The target is a bacterial reductase of the ArsC family. Its binding site combines loops with parts of helices and a strand, and is rich in arginine and lysine.

Target sequence: MAITLYGIKNCDTIKKARKWLDEAGIDYRFHDHRADGLNPDDLDSWLAKLGWEALLNSRGTTFRALPDEAKQGLDTAKARALLLENPAMIKRPLLDRDGELTLGFKADHYQSLFSR

The starting binder is an antibody Fv: VH: QVQLVQSGAEVKKPGASVKVSCKASGYSFFDLDNNWVRQAPGQGLEWMGWILPFFKLTDYAQKVQGRVTMTADTSTSTAYMDLRSLRSDDTAVYYCARAFYFDFDAFIAVWGQGTTVTVSS VL: DIVMTQTPLSLSVTPGQPASISCKSSQSVITSLGRILLYWYLQKPGQPPQLLIYEGSKVASGVPDRFSGSGSGTDFTLKISRVEAEDVGIYYCMQDLQARATFGQGTKVEIK

Here is the predicted structure of the unmutated complex.
């Protein structure tokens, strides 16, 4: 089973998720959107599976600080462009378990995911 | 657990500058906005601006635009607010306030103890 | 700037009775995606503010269930179903549309 954790290194939720995975003995790869880049093919796959509304963090300060015209009329194409230019707007962490995607980190949720 | 500890009280003359510090402890400083909010004696809360240290972004309230600079030192987890050309109506308690990340929301939830700045001749 | 107007500015309440605070914004604080960017804070005497309500009606962690928020668009209400002595302080509404915050003037709640 291929397990990849995506996010931005040193962010709180990433540190928590990595600590949980390490302590649980899970073999995984970490992908840092800033240091390792954002693969457009990966982004397209995530958008297809999750939808842009789920993947784009429109509640965070980076998105809310954008000009109004950048935030109006959002669809998959416009969200894709925003996320490619601003990977910080991708909800984090994103856990990929052999194509099964999970957004966010909660210890009891990860416990249930890895117990089956 | 996140705590915000601010520098001590300051007394300044008009025309001077003040630099208030806000040290975060217990958790990540980097990926959430650090806000500055002031409160003049007997008055309400006034937002001054925020800094996102990790993304090197700032935004300032129009009233203080041009007089304020917000910076951060990620190695010490400390945010700074530098207010220049002080006037008597800048007399206030200055709070740093950090966004708390809950279910992908980031909103002001954690506040420092406040720093009193008095501007008088 | 979006102006936030609270009423009343002062409220004296008999313990155990309800209290209601209104907050009106000069323009809608709802994003094009339908999120309500309206918050309520309590500043107890001698303390920094603390969060009570986010997104207009969602109760923050650790806040008693006697607190509730409601409203839409430009008109919002904070209710305390039964005021207790520990609820004394100044209540502020706040909006942060476009990540630029403004606060109401505050409502001082006292026990009589």

Numbering runs sequentially along each chain and follows no antibody scheme. The site includes target I8 to T13, much of N57 to D68, and residues such as A88, K91, R92, L103 and G104. All structures and binding outcomes here are computed by a structure prediction model, and none is measured. Each mutant is made from the best design so far, the incumbent, and compared with it.

Heavy-chain D105, in CDR-H3, lies against target R59 and forms a salt bridge with it. What does the swap D105E do?

Prediction: The mutant ranks worse, and the starting design stays. The model cannot place it reliably on the target. Glutamate keeps the charge, so its extra length is the likely difficulty.

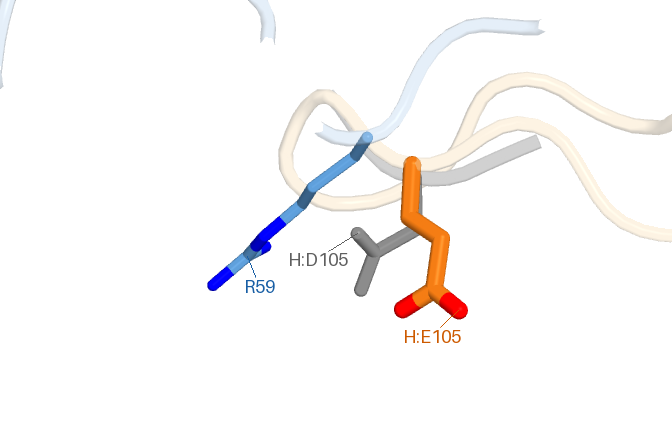
Heavy-chain D105E is shown beside target R59, with the old side chain gray, the new one orange and the target's residues blue. Each close-up shows one of several predicted models, with close polar atoms joined by dashes; the description keeps to bonds found in a majority of the models.

What if the same salt-bridging side chain is removed altogether, by heavy-chain D105G?

Prediction: It ranks about the same and is not kept. Glycine only grazes target R59, but heavy-chain A106 gains a backbone-to-backbone hydrogen bond with that arginine, which may offset the missing salt bridge.

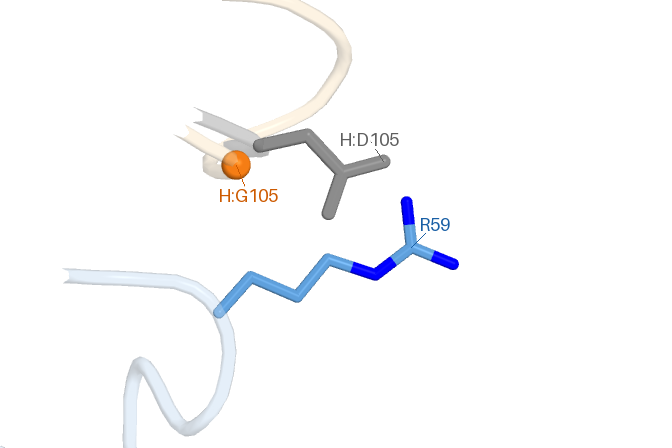
Heavy-chain D105G is shown with target R59.

Heavy-chain D33, in CDR-H1, touches and hydrogen-bonds to target T61, while light-chain Q98, in CDR-L3, hydrogen-bonds to target D68. How do heavy-chain D33I and light-chain Q98N fare together?

Prediction: The pair is predicted to bind worse and is dropped. No dependable pose emerges. An isoleucine side chain cannot hydrogen-bond, and asparagine has less reach than glutamine, so either swap or both could be responsible.

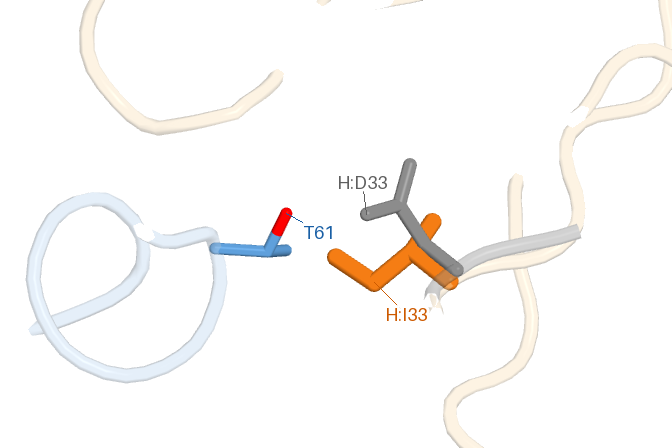
Heavy-chain D33I is shown with target T61, the mutant overlaid on the earlier design's pose.

Heavy-chain F55, in CDR-H2, rests against target I8 and A88. What follows from F55N, which trades its ring for a small polar group?

Prediction: The mutant comes out about level, and the incumbent stays. Asparagine makes no lasting contact, and heavy-chain L52 loses touch with target T61. Neighbouring heavy-chain F54 picks up target A88, perhaps covering for the missing ring.

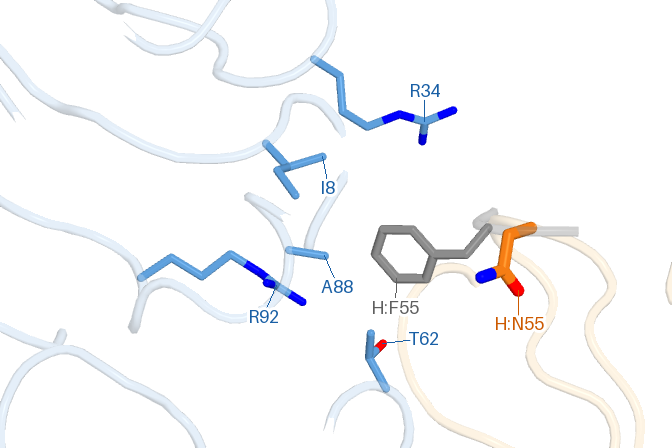
Heavy-chain F55N is shown among target I8, R34, T62, A88 and R92.

Light-chain R35, in CDR-L1, lies against target R59, bringing like charges together. What happens when light-chain R35Y is paired with heavy-chain F55L, which replaces the ring beside target I8 and A88?

Prediction: This mutant ranks better and becomes the incumbent, carrying both swaps forward. The tyrosine still contacts target R59, the leucine meets target T62 and A88, and heavy-chain F54 also reaches A88. Relief of charge repulsion is a plausible reason, though this mutant alone cannot divide the credit.

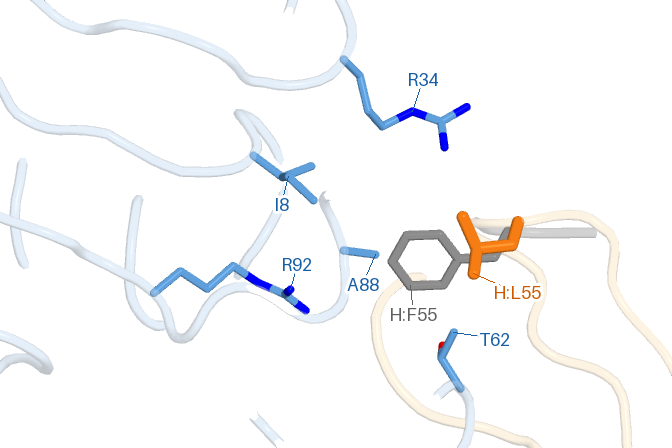
Heavy-chain F55L is shown among target I8, R34, T62, A88 and R92.

Heavy-chain F104, in CDR-H3, lays its ring against target K91 and G104. How does F104G compare?

Prediction: It comes out behind, so phenylalanine stays. The glycine merely brushes target N57, and heavy-chain A106 loses its backbone hydrogen bond to target R64. The ring probably both fills space against the target and steadies the loop.

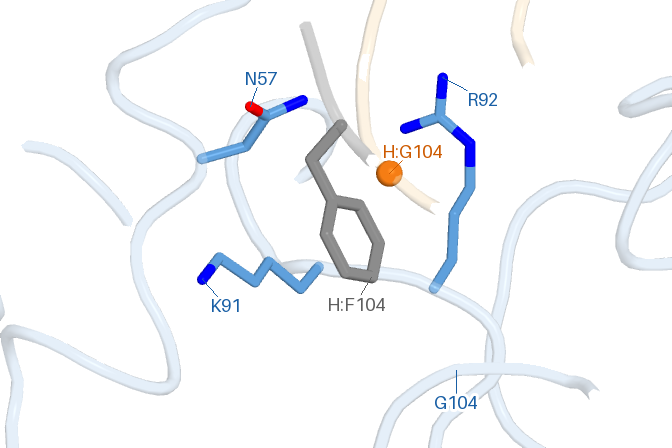
Heavy-chain F104G is shown with target N57, K91, R92 and G104.

Heavy-chain L55 touches target T62 and A88. What is the effect of L55Y?

Prediction: The mutant ranks far worse and is discarded. Without a reliable pose, contacts cannot explain why. Phenylalanine fits here in the starting design, so tyrosine's added hydroxyl may be hard to accommodate.

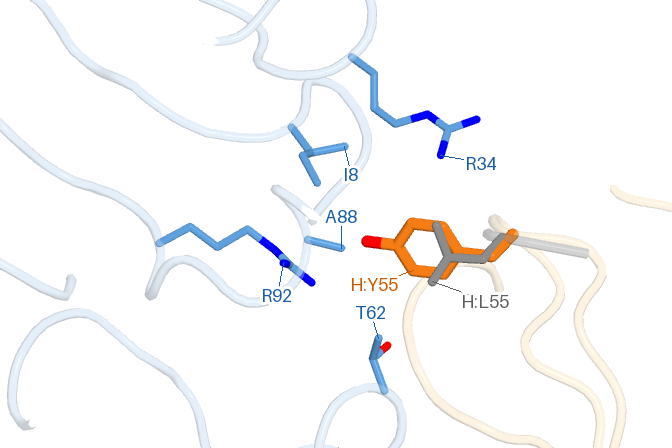
Heavy-chain L55Y is overlaid on the earlier design's pose, with target I8, R34, T62, A88 and R92.

And if that leucine beside target T62 and A88 becomes asparagine, in heavy-chain L55N?

Prediction: The ranking is essentially unchanged, and leucine stays. Asparagine again finds no steady partner, while heavy-chain F30, Y101 and F104 gain contacts with target I8, T13 and L103, respectively. This mutant differs from the earlier F55N mutant only by light-chain R35Y, yet keeps pace with a better incumbent. That points to R35Y as the main source of the paired swaps' gain.

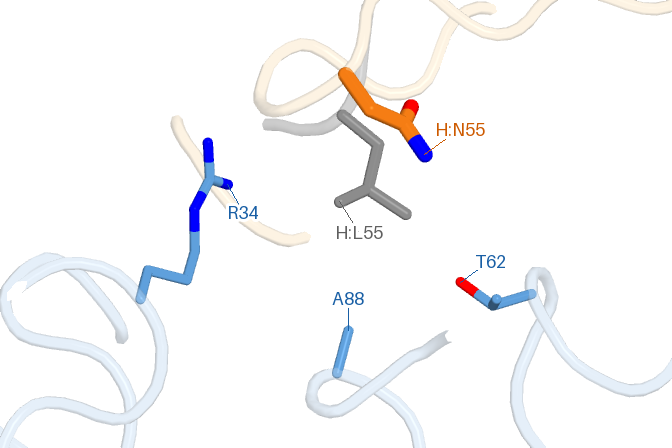
Heavy-chain L55N is shown with target R34, T62 and A88.

Heavy-chain W50, in CDR-H2, covers T61 and A65 on a target helix. Where does W50Q rank?

Prediction: It falls far behind the incumbent and is not kept. The model settles on no trustworthy pose. Flexible, polar glutamine presumably cannot replace the broad, flat surface that tryptophan offers these small side chains.

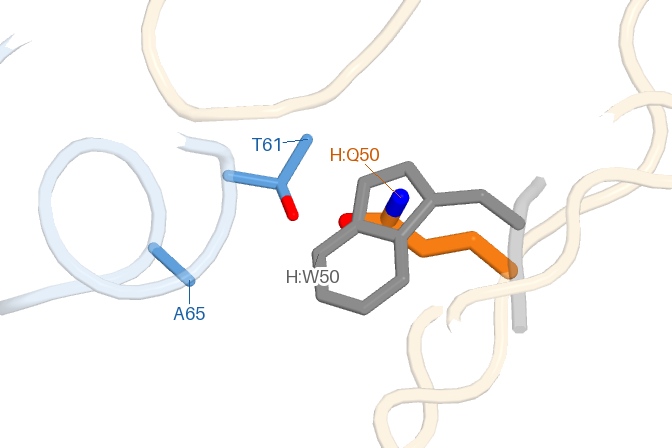
Heavy-chain W50Q is shown with target T61 and A65.

Light-chain L37, in CDR-L1, makes only glancing contact with target R64. What does L37W do?

Prediction: The mutant is predicted to bind better and takes over as incumbent. Tryptophan lies against both target R59 and R64, and the gain likely reflects how well a large aromatic face suits arginine's flat, charged end. Elsewhere, heavy-chain F30 and F54 gain contact with target C11. Heavy-chain S28 loses its hydrogen bond to the target N10 backbone, and heavy-chain L55 leaves target T62 and A88, another sign that this leucine's contacts are dispensable.

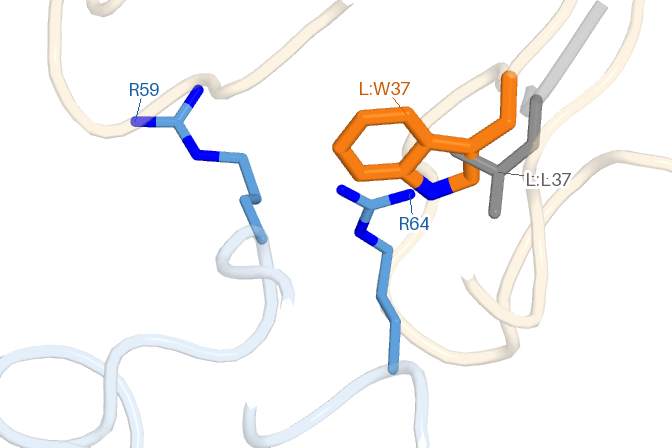
Light-chain L37W is shown with target R59 and R64.

Heavy-chain S28, in CDR-H1, sits against target D12, and heavy-chain F104 against target K91 and G104. How does S28K combined with F104Y fare?

Prediction: The pair ranks far worse, and neither swap is kept. Tyrosine retains the ring's contacts, adds target L103 and hydrogen-bonds to the target G104 backbone, while lysine scarcely reaches target N10. Heavy-chain F54 trades target I8 and C11 for R34, light-chain L33 loses target W52, and light-chain K58 comes near the like-charged target R59. These wider changes may outweigh the new hydrogen bond, but neither swap can be blamed alone.

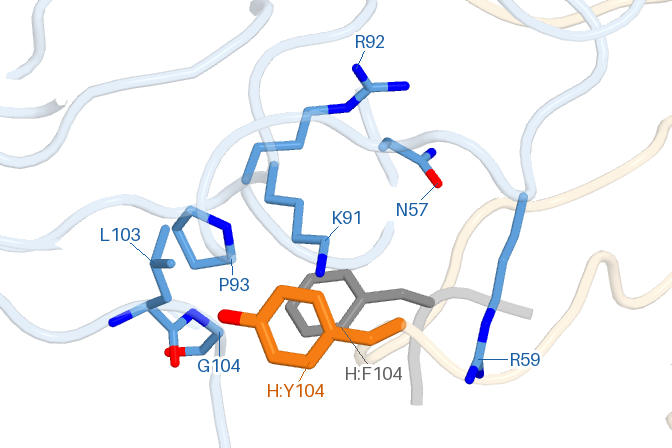
Heavy-chain F104Y is shown with target residues including K91, L103 and G104.

What about heavy-chain S28D, which replaces the serine touching target D12 with aspartate?

Prediction: It ranks worse, leaving the incumbent in place. The pose shifts, and the aspartate lies against target N10 and C11, with a backbone-to-backbone hydrogen bond to N10. Heavy-chain D31 gains a salt bridge to target R34 but loses C11, and heavy-chain F30 loses target N10 and C11. Repulsion from target D12 may push the loop out of position.

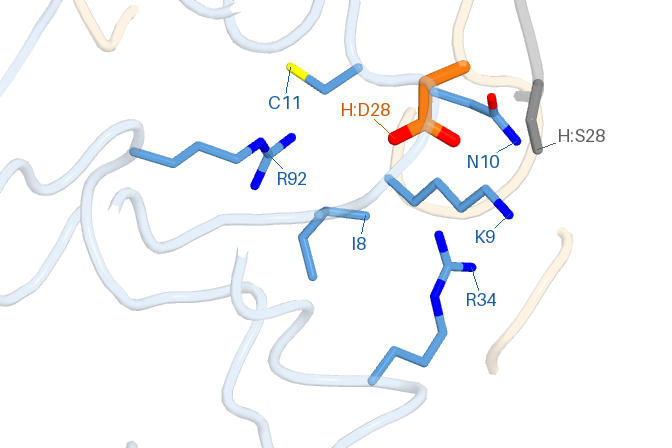
Heavy-chain S28D is shown with target I8, K9, N10, C11, R34 and R92, the old binder overlaid on the new pose.

Heavy-chain D31, in CDR-H1, touches target C11, forms a salt bridge with R92 and hydrogen-bonds to the backbone of D12, close to that residue's like charge. What results when heavy-chain D31E accompanies S28D, at the serine beside target D12?

Prediction: This mutant comes out behind and is set aside. In a shifted pose, the glutamate keeps the salt bridge and contacts target I8 and R92, while the new aspartate touches target N10. Heavy-chain F30 again loses target N10 and C11. Since S28D alone also ranks worse and displaces those contacts, the part played by D31E is unclear.

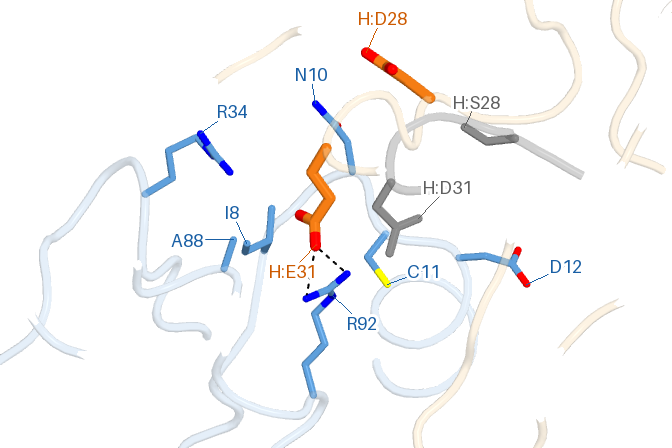
Heavy-chain D31E and S28D are shown with target I8, N10, C11, D12, R34, A88 and R92.

Heavy-chain D105 still lies against target R59 and pairs with its charge. How does D105S compare?

Prediction: It comes out ahead and becomes the incumbent. Serine stays in contact with target R59, while heavy-chain D103 now meets that arginine and supplies a salt bridge. The heavy-chain F104 backbone also gains a hydrogen bond to target N57. A small neutral residue probably lets the loop settle while a nearby acid takes over the charge pairing.

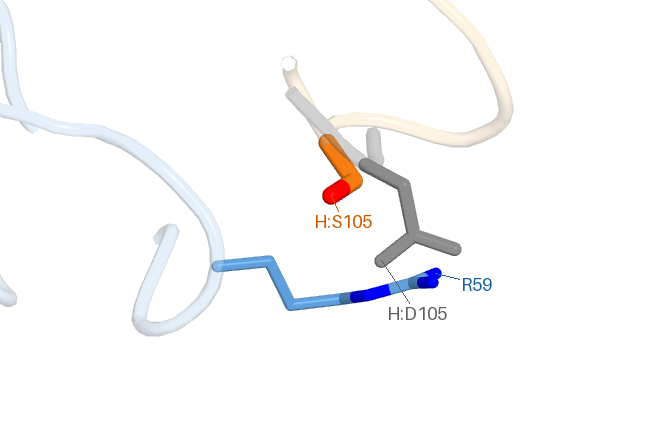
Heavy-chain D105S is shown with target R59.

Heavy-chain D31 continues to engage target C11, R92 and the D12 backbone. What does D31E do by itself?

Prediction: The mutant is predicted to bind far worse, so aspartate stays. Glutamate makes the same contacts, which therefore do not explain the drop. Heavy-chain F54 loses target C11 and R92, and heavy-chain D103 no longer packs against target R59, hinting that the longer side chain disturbs the fit elsewhere.

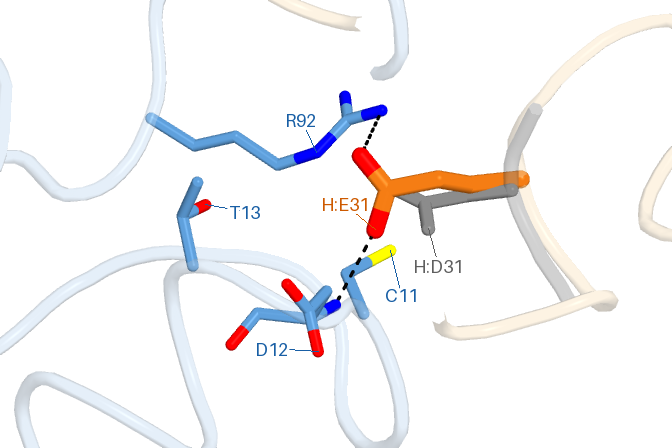
Heavy-chain D31E is shown with target C11, D12, T13 and R92.

With heavy-chain D105S in place, heavy-chain S28 still rests on target D12. How does S28D fare in this setting?

Prediction: It ranks worse and is not kept. The pose shifts again, leaving the aspartate hardly in contact with target N10. Heavy-chain D31 gains the salt bridge to target R34 but loses C11, and heavy-chain F30 loses target N10 and C11. The repeated pattern supports the inference that this position tolerates an acid poorly because target D12 is so near.

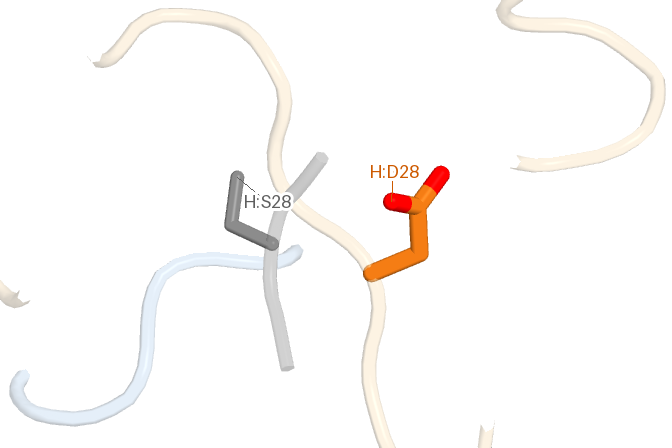
Heavy-chain S28D is shown with the old binder overlaid on the new pose.

The best design overall carries heavy-chain F55L and D105S with light-chain R35Y and L37W. It ranks far better than the start, and its predicted interface is moderately confident.

Final sequence: VH: QVQLVQSGAEVKKPGASVKVSCKASGYSFFDLDNNWVRQAPGQGLEWMGWILPFLKLTDYAQKVQGRVTMTADTSTSTAYMDLRSLRSDDTAVYYCARAFYFDFSAFIAVWGQGTTVTVSS VL: DIVMTQTPLSLSVTPGQPASISCKSSQSVITSLGYIWLYWYLQKPGQPPQLLIYEGSKVASGVPDRFSGSGSGTDFTLKISRVEAEDVGIYYCMQDLQARATFGQGTKVEIK

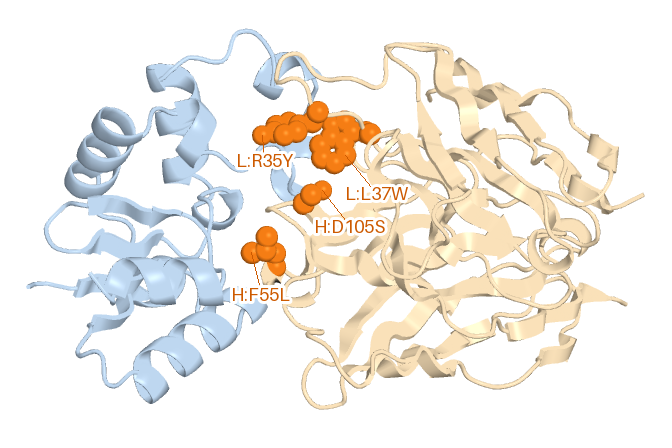
The whole final complex is shown with the target pale blue, the binder pale orange and the side chains that differ from the start as orange spheres.

The predictions favor a binder that surrounds target R59 and R64 with aromatic faces and well-placed acids. Light-chain Y35 and W37 supply the rings, heavy-chain D103 and light-chain E55 pair with R59, and light-chain D96 pairs with R64. Heavy-chain position 105 needs no charge of its own and does well with a small serine.

They also favor large aromatics at heavy-chain W50, over target T61 and A65, and heavy-chain F104, against target K91, L103 and G104. Near target N10 to D12, the preferred arrangement has a small neutral residue at heavy-chain 28, aspartate at heavy-chain 31 to meet target R92, and the rings of heavy-chain F30 and F54 against target C11. The hydrogen bonds of heavy-chain D33 and light-chain Q98 appear worth keeping, though they are tested only together. Heavy-chain 55 seems to carry little and accepts phenylalanine, leucine or asparagine.

The predictions disfavor tyrosine at heavy-chain 55, aspartate at heavy-chain 28, glutamate at heavy-chain 31 or 105, loss of the rings at heavy-chain 50 or 104, and probably a positive charge beside target R59.